The surface covered by this nanobody on ribosome-binding factor A from Spirochaetota ran from a helix, across exposed strands and a hydrophobic loop, to an extended stretch near the end of the chain. The structures and binding effects described here were all computed; none was measured.

The target: MPELRLKKVETLLQQEISIMINTNKVKDPRVSTLISVFRAEVSKDLNYAKIYVSGMVEEEQIEKSVHALNHAAGFIQAMLRKRLRIKKIPRLSFFQDRSIEEGFIINKKIEGLIS

The starting nanobody: QVQLVETGGGSVQAGDSLTLSCAASERTSNLVMLGWYRQVPGKEREPVAALYNLVDITNYADSVEGRFTISRDNAKNTMYLRMSSLKPEDTAVYYCAAIYRTTEDRYRAYWGQGTQVTVSS

Predicted structure:
């Protein structure tokens, strides 16, 4: 089933890229080790993957990390190729995952900053 | 609706240890990330520690390197922050936070009310 293979590749990318970030294998100080991959979307032909990252850091820090991760995308792809036994590692693009809604108690200060 | 409650804050002297607890009101298998933040009055809230649930990896801010340890007890639905070798600059209100998946591509973040930690020189 092609969809089951895509889901397996998406999960594998989510796991392995998060490990690289969290264990500081992407050696760029702009990449916070306090973010992780929240979702991966792989194209049906396995040529491209969208990697959505987020974490409990300020939005500006996530943006800086995404910029640096895109700059390192080729390095990350090469590292994945060495670590994984799948025939094709997709080309990676990184995005901030903006789908986190606040469940509240402390949000009053954060909401004041948005004005 | 998840509620997070921090306990364990207090006043200690430099060099002491303290363990914070964060109890969640409900169990959920949809946990994505757990973390601790702190805020000094007049400054922005800063991350201290995070645990990424999918691969059970923990990470820390540079300022607490080697001194703080995040952990959890899934049976009690509780997260901990063990703080050792405390310094006056660790004085802050400490907040726990959790991010849960609500749908395949949507998430919700919850915060506790905070617990004060004061470290005297």
């Amino acid at each position: 089933m092609p969809e089951l293979r895509l889901k397996k590749v998406e999960t594998l990318l989510q796991q392995e890229i998060s490990i690289m970030i969290n264990t500081n294998k992407v050696k760029d100080p702009r990449v916070s080790t306090l973010i992780s991959v929240f979702r991966a979307e792989v194209s049906k032909d396995l040529n491209y993957a969208k990697i959505y990252v987020s974490g409990m850091v300020e939005e500006e820090q996530i943006e800086k990390s995404v910029h640096a991760l895109n700059h390192a995308a080729g390095f990350i792809q090469a590292m994945l190729r060495k670590r994984l036994r799948i025939k094709k590692i997709p080309r990676l693009s990184f995005f901030q995952d903006r789908s986190i809604e606040e469940g509240f108690i402390i949000n009053k200060k954060i909401e004041g900053l948005i004005s | 609706q998840v509620q997070l409650v921090e306990t364990g804050g207090g006043s200690v002297q430099a060099g002491d240890s303290l363990t914070l607890s964060c109890a969640a009101s409900e169990r959920t298998s949809n946990l994505v990330m757990l973390g601790w933040y702190r805020q000094v009055p007049g400054k922005e809230r800063e991350p201290v520690a995070a645990l990424y649930n999918l691969v059970d990896i923990t990470n820390y801010a540079d300022s607490v390197e080697g001194r703080f340890t995040i952990s959890r007890d899934n049976a009690k639905n509780t997260m901990y922050l063990r703080m050792s070798s405390l310094k006056p600059e660790d004085t802050a209100v400490y907040y726990c936070a959790a991010i849960y998946r609500t749908t395949e591509d949507r998430y919700r973040a919850y915060w506790g009310q905070g617990t004060q930690v004061t470290v005297s020189s």

Numbering is sequential along each chain, without an antibody scheme. The binder's CDR2 lay against the target helix, CDR1 met target Phe38 and Met56, and CDR3 paired its backbone with target residues 99 to 103. Each variant was compared with the parent sequence, the best design up to that point.

Leu54Phe + Tyr107Leu + Arg108Gly was predicted to be strongly unfavorable for binding. In CDR3, Leu107 kept the tyrosine's packing but lost its hydrogen bonds to the target backbone, and Gly108 gave up the salt bridge to target Glu101. Phe54 retained target Gln14 but not Gln15. The binder shifted, probably because CDR3 had come loose, and the parent stayed.

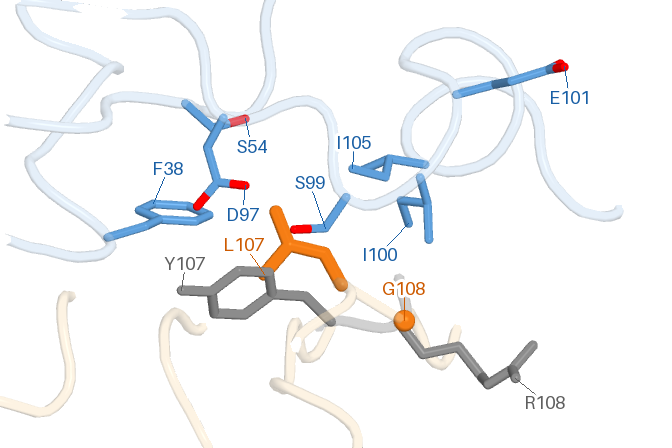
Tyr107Leu and Arg108Gly near target Phe38, Ser99, Ile100 and Glu101, with old side chains gray, new ones orange and target residues blue. In every panel, a dashed line is a polar contact in that particular model; a bond that most other predictions lack is treated as absent in the text.

With Asp105Tyr + Tyr107Leu present, the binder's modelled hold loosened. Tyr105 only grazed target Ser99, to which the aspartate's backbone had bonded. Leu107 again lacked the hydrogen bonds, suggesting that hydrophobic bulk alone was insufficient there.

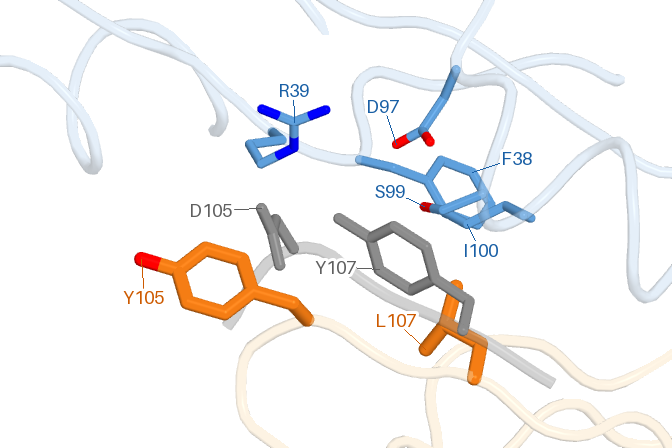
Asp105Tyr and Tyr107Leu near target Phe38, Arg39, Ser99 and Ile100.

As for Val32Trp + Tyr52Asn + Leu54Phe, the binder was predicted to bind better, and this became the parent sequence. In CDR1, the larger Trp32 reached target Gln14 as well as Phe38. In CDR2, Asn52 traded the tyrosine's hydrogen bonds to target Gln14, Ser18 and Val37 for bonds to Asn22 and Ser36, while Phe54 lay on Gln14 and Gln15 as leucine had. A short amide plausibly suited this polar patch, though the credit could not be divided.

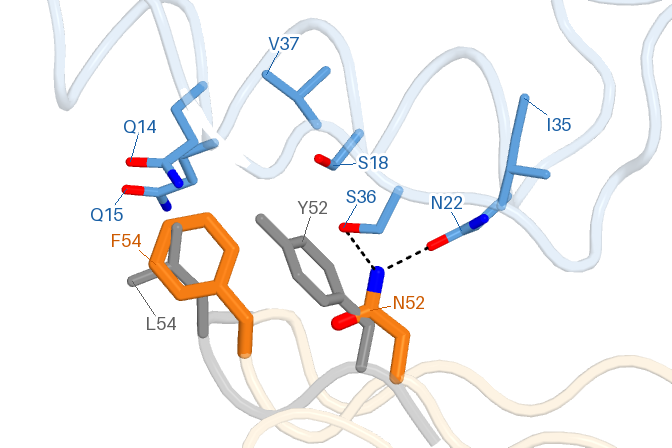
Tyr52Asn and Leu54Phe near target Gln14, Gln15, Ser18, Asn22 and Ser36.

Introducing Met33Ser + Tyr107Ile sharply lowered predicted binding. Ser33 in CDR1 seemed too short to cover target Ser36 and Phe38 as methionine had. Ile107 still rested on target Phe38 and Ile100, but without hydrogen bonds to the target backbone.

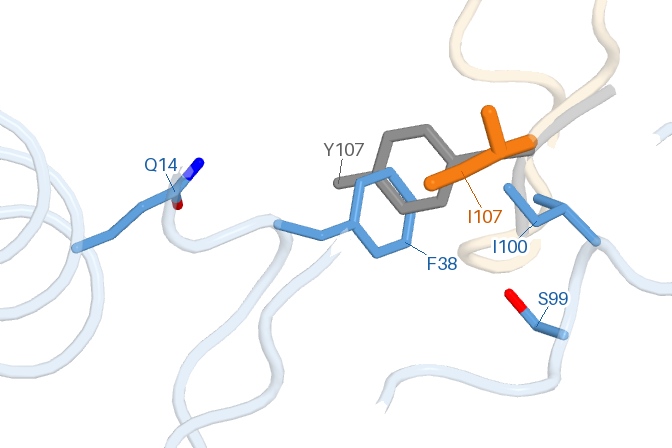
Tyr107Ile near target Phe38, Ser99 and Ile100.

Asn52Asp + Phe54Pro + Ile57Met was expected to leave affinity about the same, and was not kept. Asp52 preserved the hydrogen bonds to target Asn22 and Ser36. Pro54 lost contact with the target helix, while Met57 extended along it from Ile19 and Asn22 to Thr23. The binder shifted, and new framework contacts may have offset losses in CDR3.

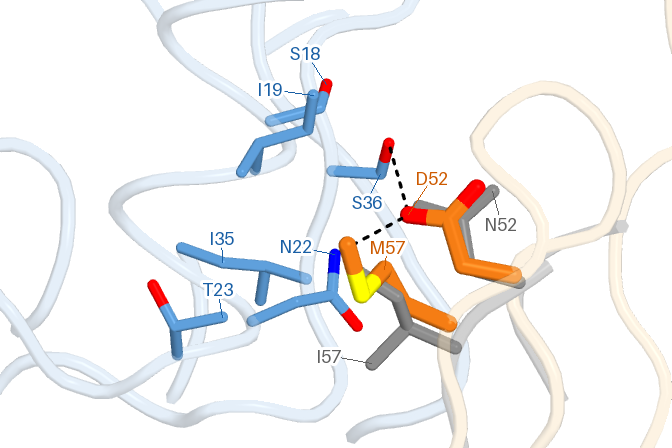
Asn52Asp and Ile57Met near target Ile19, Asn22, Thr23 and Ser36.

Met33Gln + Arg101Gln + Asp105Asn had little predicted effect, so the parent remained. Gln33, similar in length to methionine, still covered target Phe38 and formed a hydrogen bond to Ser36, which binder Asn52 relinquished. Asn105 reproduced the aspartate's contacts, and binder position 101 had little contact to lose.

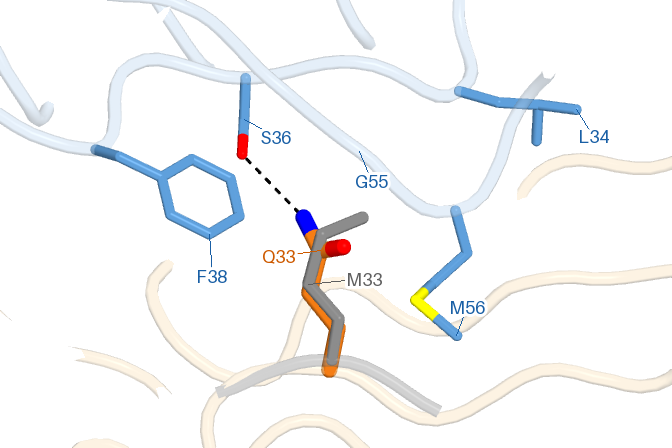
Met33Gln near target Ser36, Phe38 and Met56.

With Asn59Met + Tyr107Arg + Arg108Phe, the computed hold slackened greatly. Met59 in CDR2 could not replace the amide's hydrogen bonds to target Asn22 and Thr33, and Phe108 forfeited the salt bridge to target Glu101. Arg107 still bonded to the target's Phe38 backbone and gained a salt bridge to Asp97, but brought its charge close to the like charge of target Arg39.

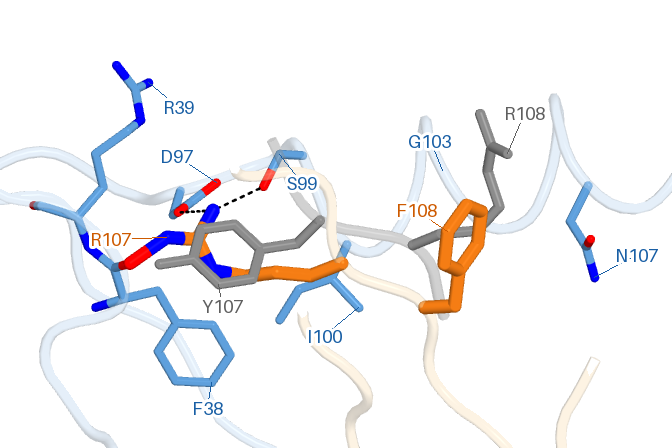
Tyr107Arg and Arg108Phe near target Phe38, Arg39, Asp97 and Ile100.

As for Phe54Tyr + Ile99Glu, predicted binding was far worse. The complex could not be modelled reliably, leaving the new contacts unknown. Binder Ile99 in CDR3 had sat against target Phe38 and Met56, and burying a carboxylate among those nonpolar groups was a plausible cost.

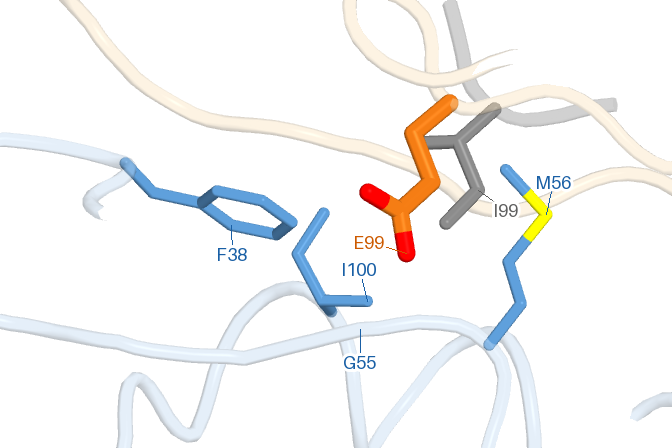
Ile99Glu near target Phe38, Met56 and Ile100.

Introducing Gly35Met + Asn52Thr lowered predicted binding. Met35 in CDR1 packed against target Met56, which glycine had scarcely reached, but Thr52 bonded to target Asn22 without Ser36. Binder Met33 also left target Ser36, perhaps a sign of crowding.

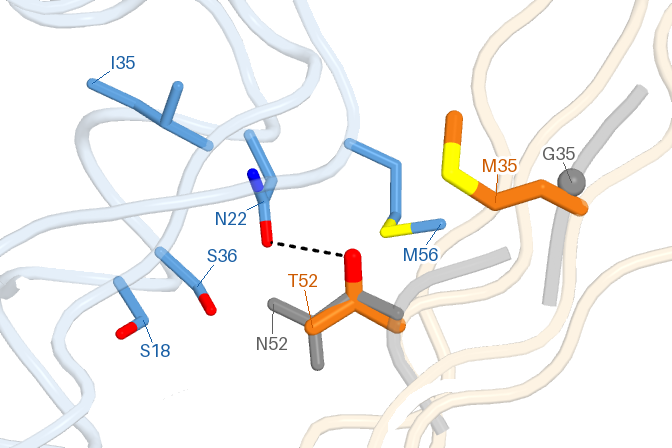
Gly35Met and Asn52Thr near target Asn22, Ser36 and Met56.

Gly35Lys + Ile57Tyr + Tyr110Leu was expected to reduce affinity greatly. No dependable binding geometry emerged, so contacts could not explain the result. In the parent, binder Gly35 lay near target Met56, Ile57 on Ile19 and Asn22, and Tyr110 on Gly103; a long, charged lysine may have fitted poorly beside the methionine.

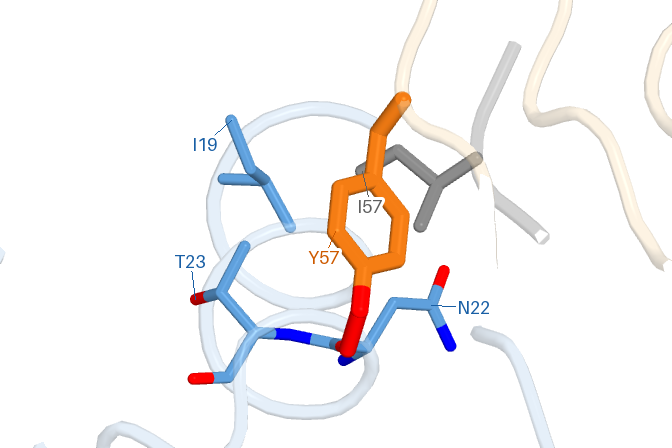
Ile57Tyr near target Ile19, Asn22 and Thr23.

Asn59Ser + Glu104Asp + Tyr107Val was computed to be highly unfavorable. All three side chains became smaller. Ser59 bonded only to the target's Thr33 backbone, Asp104 in CDR3 lost the salt bridge to target Lys7, and Val107 kept its packing without the tyrosine's hydrogen bonds.

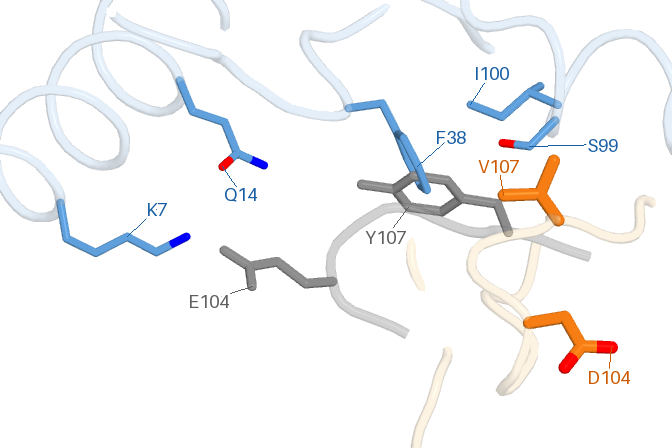
Glu104Asp and Tyr107Val near target Lys7, Phe38 and Ile100.

With Leu34Val + Arg101Lys + Ala109Lys present, the modelled hold tightened, and this variant became the parent sequence. Lys109 in CDR3 kept alanine's backbone pairing with target Glu101 and Gly103, while Val34 and Lys101 made little or no contact. The contacts did not explain the gain, although added positive charge might have suited the nearby target glutamates.

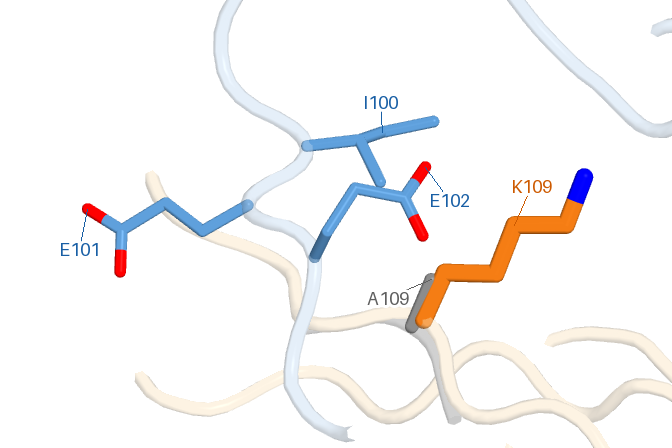
Ala109Lys near target Ile100, Glu101 and Glu102.

As for Asn52Gly + Phe54Leu, the binder was predicted to fare much worse. Leu54 covered target Gln14 and Gln15 as phenylalanine had, but Gly52 had no side chain to bond with Asn22 and Ser36. That loss seemed the likelier cause.

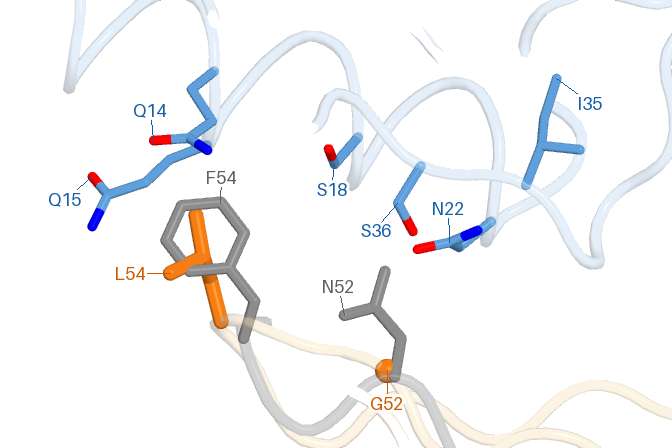
Asn52Gly and Phe54Leu near target Gln14, Gln15, Asn22 and Ser36.

Introducing Thr102Leu + Asp105Tyr raised predicted binding, and the pair entered the parent sequence. Tyr105 exchanged a backbone hydrogen bond to target Ser99 for packing on Arg39, a good partner for an aromatic ring. Leu102, also in CDR3, merely brushed target Glu101, where threonine had made no lasting contact. Asp105Tyr had fared badly alongside Tyr107Leu, hinting that the leucine drove that earlier loss.

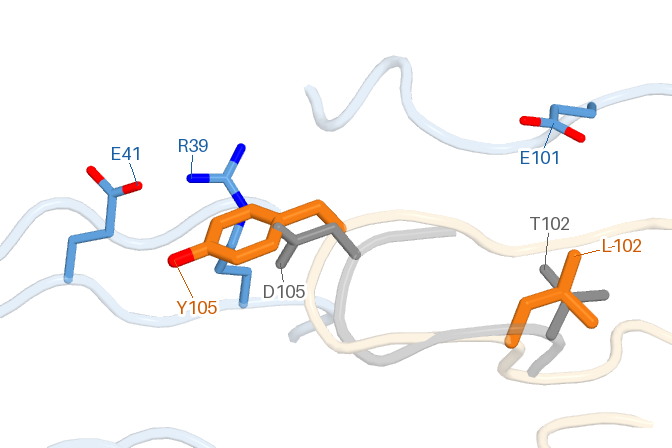
Thr102Leu and Asp105Tyr near target Arg39, Glu41 and Glu101.

Ala50Asp + Asn52Ser + Asn59Tyr was expected to lower affinity steeply. In CDR2, Asp50 placed a charge against target Leu34 and lost alanine's contact with Met56. Ser52 and Tyr59 abandoned the hydrogen bonds to target Asn22, Thr33 and Ser36, with the tyrosine settling on Leu34. Polar and nonpolar groups appeared mismatched with their partners.

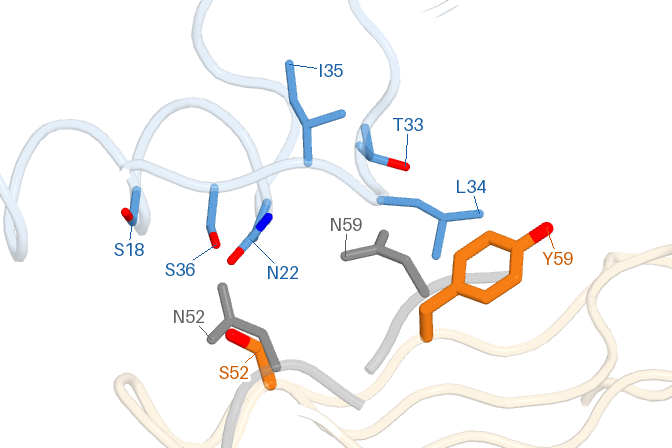
Asn52Ser and Asn59Tyr near target Asn22, Thr33, Leu34 and Ser36.

Gly35Arg + Leu102Phe + Tyr107Arg was predicted to be very unfavorable. Arg35 reached target Leu34 and Met56, but binder Met33 and Tyr37 lost packing nearby, suggesting crowding. Phe102 found no stable partner. Arg107 kept most of the tyrosine's contacts and added a salt bridge to target Asp97, so such contacts were not enough to protect the variant.

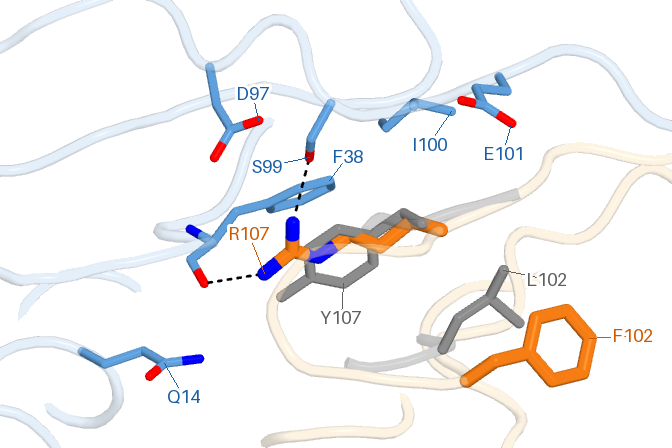
Leu102Phe and Tyr107Arg near target Phe38, Asp97, Ser99 and Glu101.

With Asn59Tyr + Tyr107Ala + Arg108His, the computed hold weakened. Tyr59 again traded hydrogen bonds for packing on target Leu34. Ala107 maintained the backbone pairing but lost the bond to target Phe38, and the shorter, largely neutral His108 made no salt bridge to target Glu101.

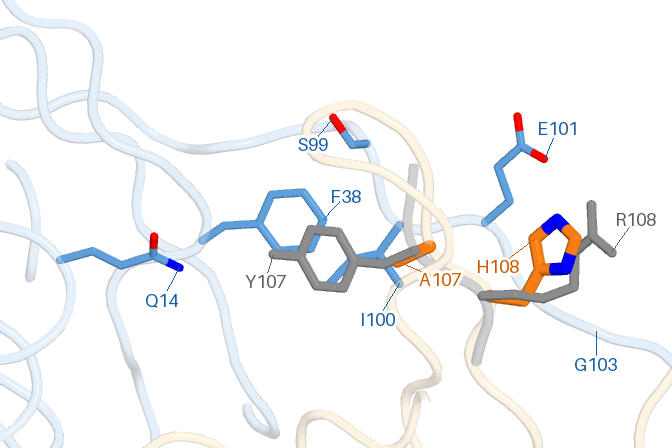
Tyr107Ala and Arg108His near target Phe38, Ile100 and Glu101.

As for Asn59His + Arg108His + Tyr110Asn, predicted binding ended up worse. His59 still bonded to the target's Asn22 backbone but no longer to Thr33. His108 again missed the salt bridge, and Asn110 largely withdrew from target Gly103. Losses in both loops probably added up.

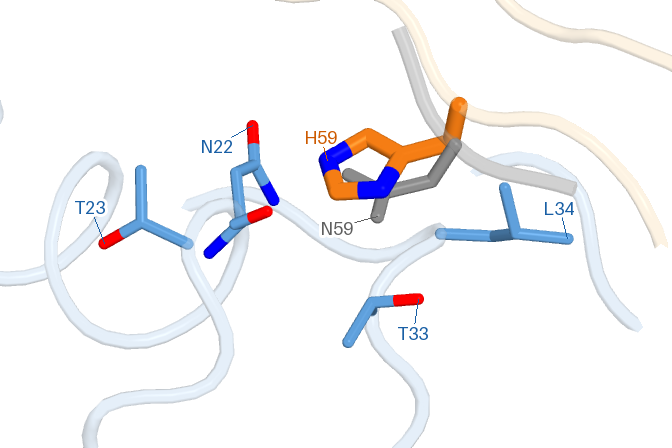
Asn59His near target Asn22, Thr33 and Leu34.

The best design overall carried Val32Trp + Leu34Val + Tyr52Asn + Leu54Phe + Arg101Lys + Thr102Leu + Asp105Tyr + Ala109Lys. It was predicted to bind far better than the starting nanobody, with a confidently modelled interface.

Its sequence: QVQLVETGGGSVQAGDSLTLSCAASERTSNLWMVGWYRQVPGKEREPVAALNNFVDITNYADSVEGRFTISRDNAKNTMYLRMSSLKPEDTAVYYCAAIYKLTEYRYRKYWGQGTQVTVSS

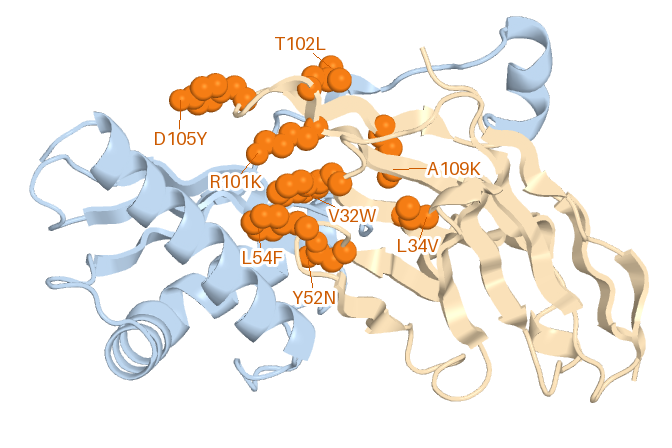
The whole final complex, with the target pale blue, the binder pale orange and side chains that differ from the start as orange spheres.

Although no change was tested alone, the predictions favored a consistent arrangement. Along the target's extended stretch, they favored CDR3 backbone pairing, with binder Tyr107 packed on target Phe38 and Ile100 and bonded to the Phe38 backbone, and binder Arg108 paired with target Glu101. Every variant replacing either residue did worse. Over target Phe38 and Met56, they favored large, uncharged side chains, namely binder Trp32, Met33 and Ile99, with glutamine tolerated at 33 and glycine retained at 35.

At target Asn22, Thr33 and Ser36, the predictions favored compact hydrogen-bonding groups: asparagine at binder 59, and asparagine or possibly aspartate at 52. Binder positions 54 and 105 were more permissive, with aromatic rings in the best design. The changes to avoid were those that stripped away these hydrogen bonds or the salt bridge, added bulk at binder 35, or set a charge against the target's nonpolar patch from binder 50 or 99.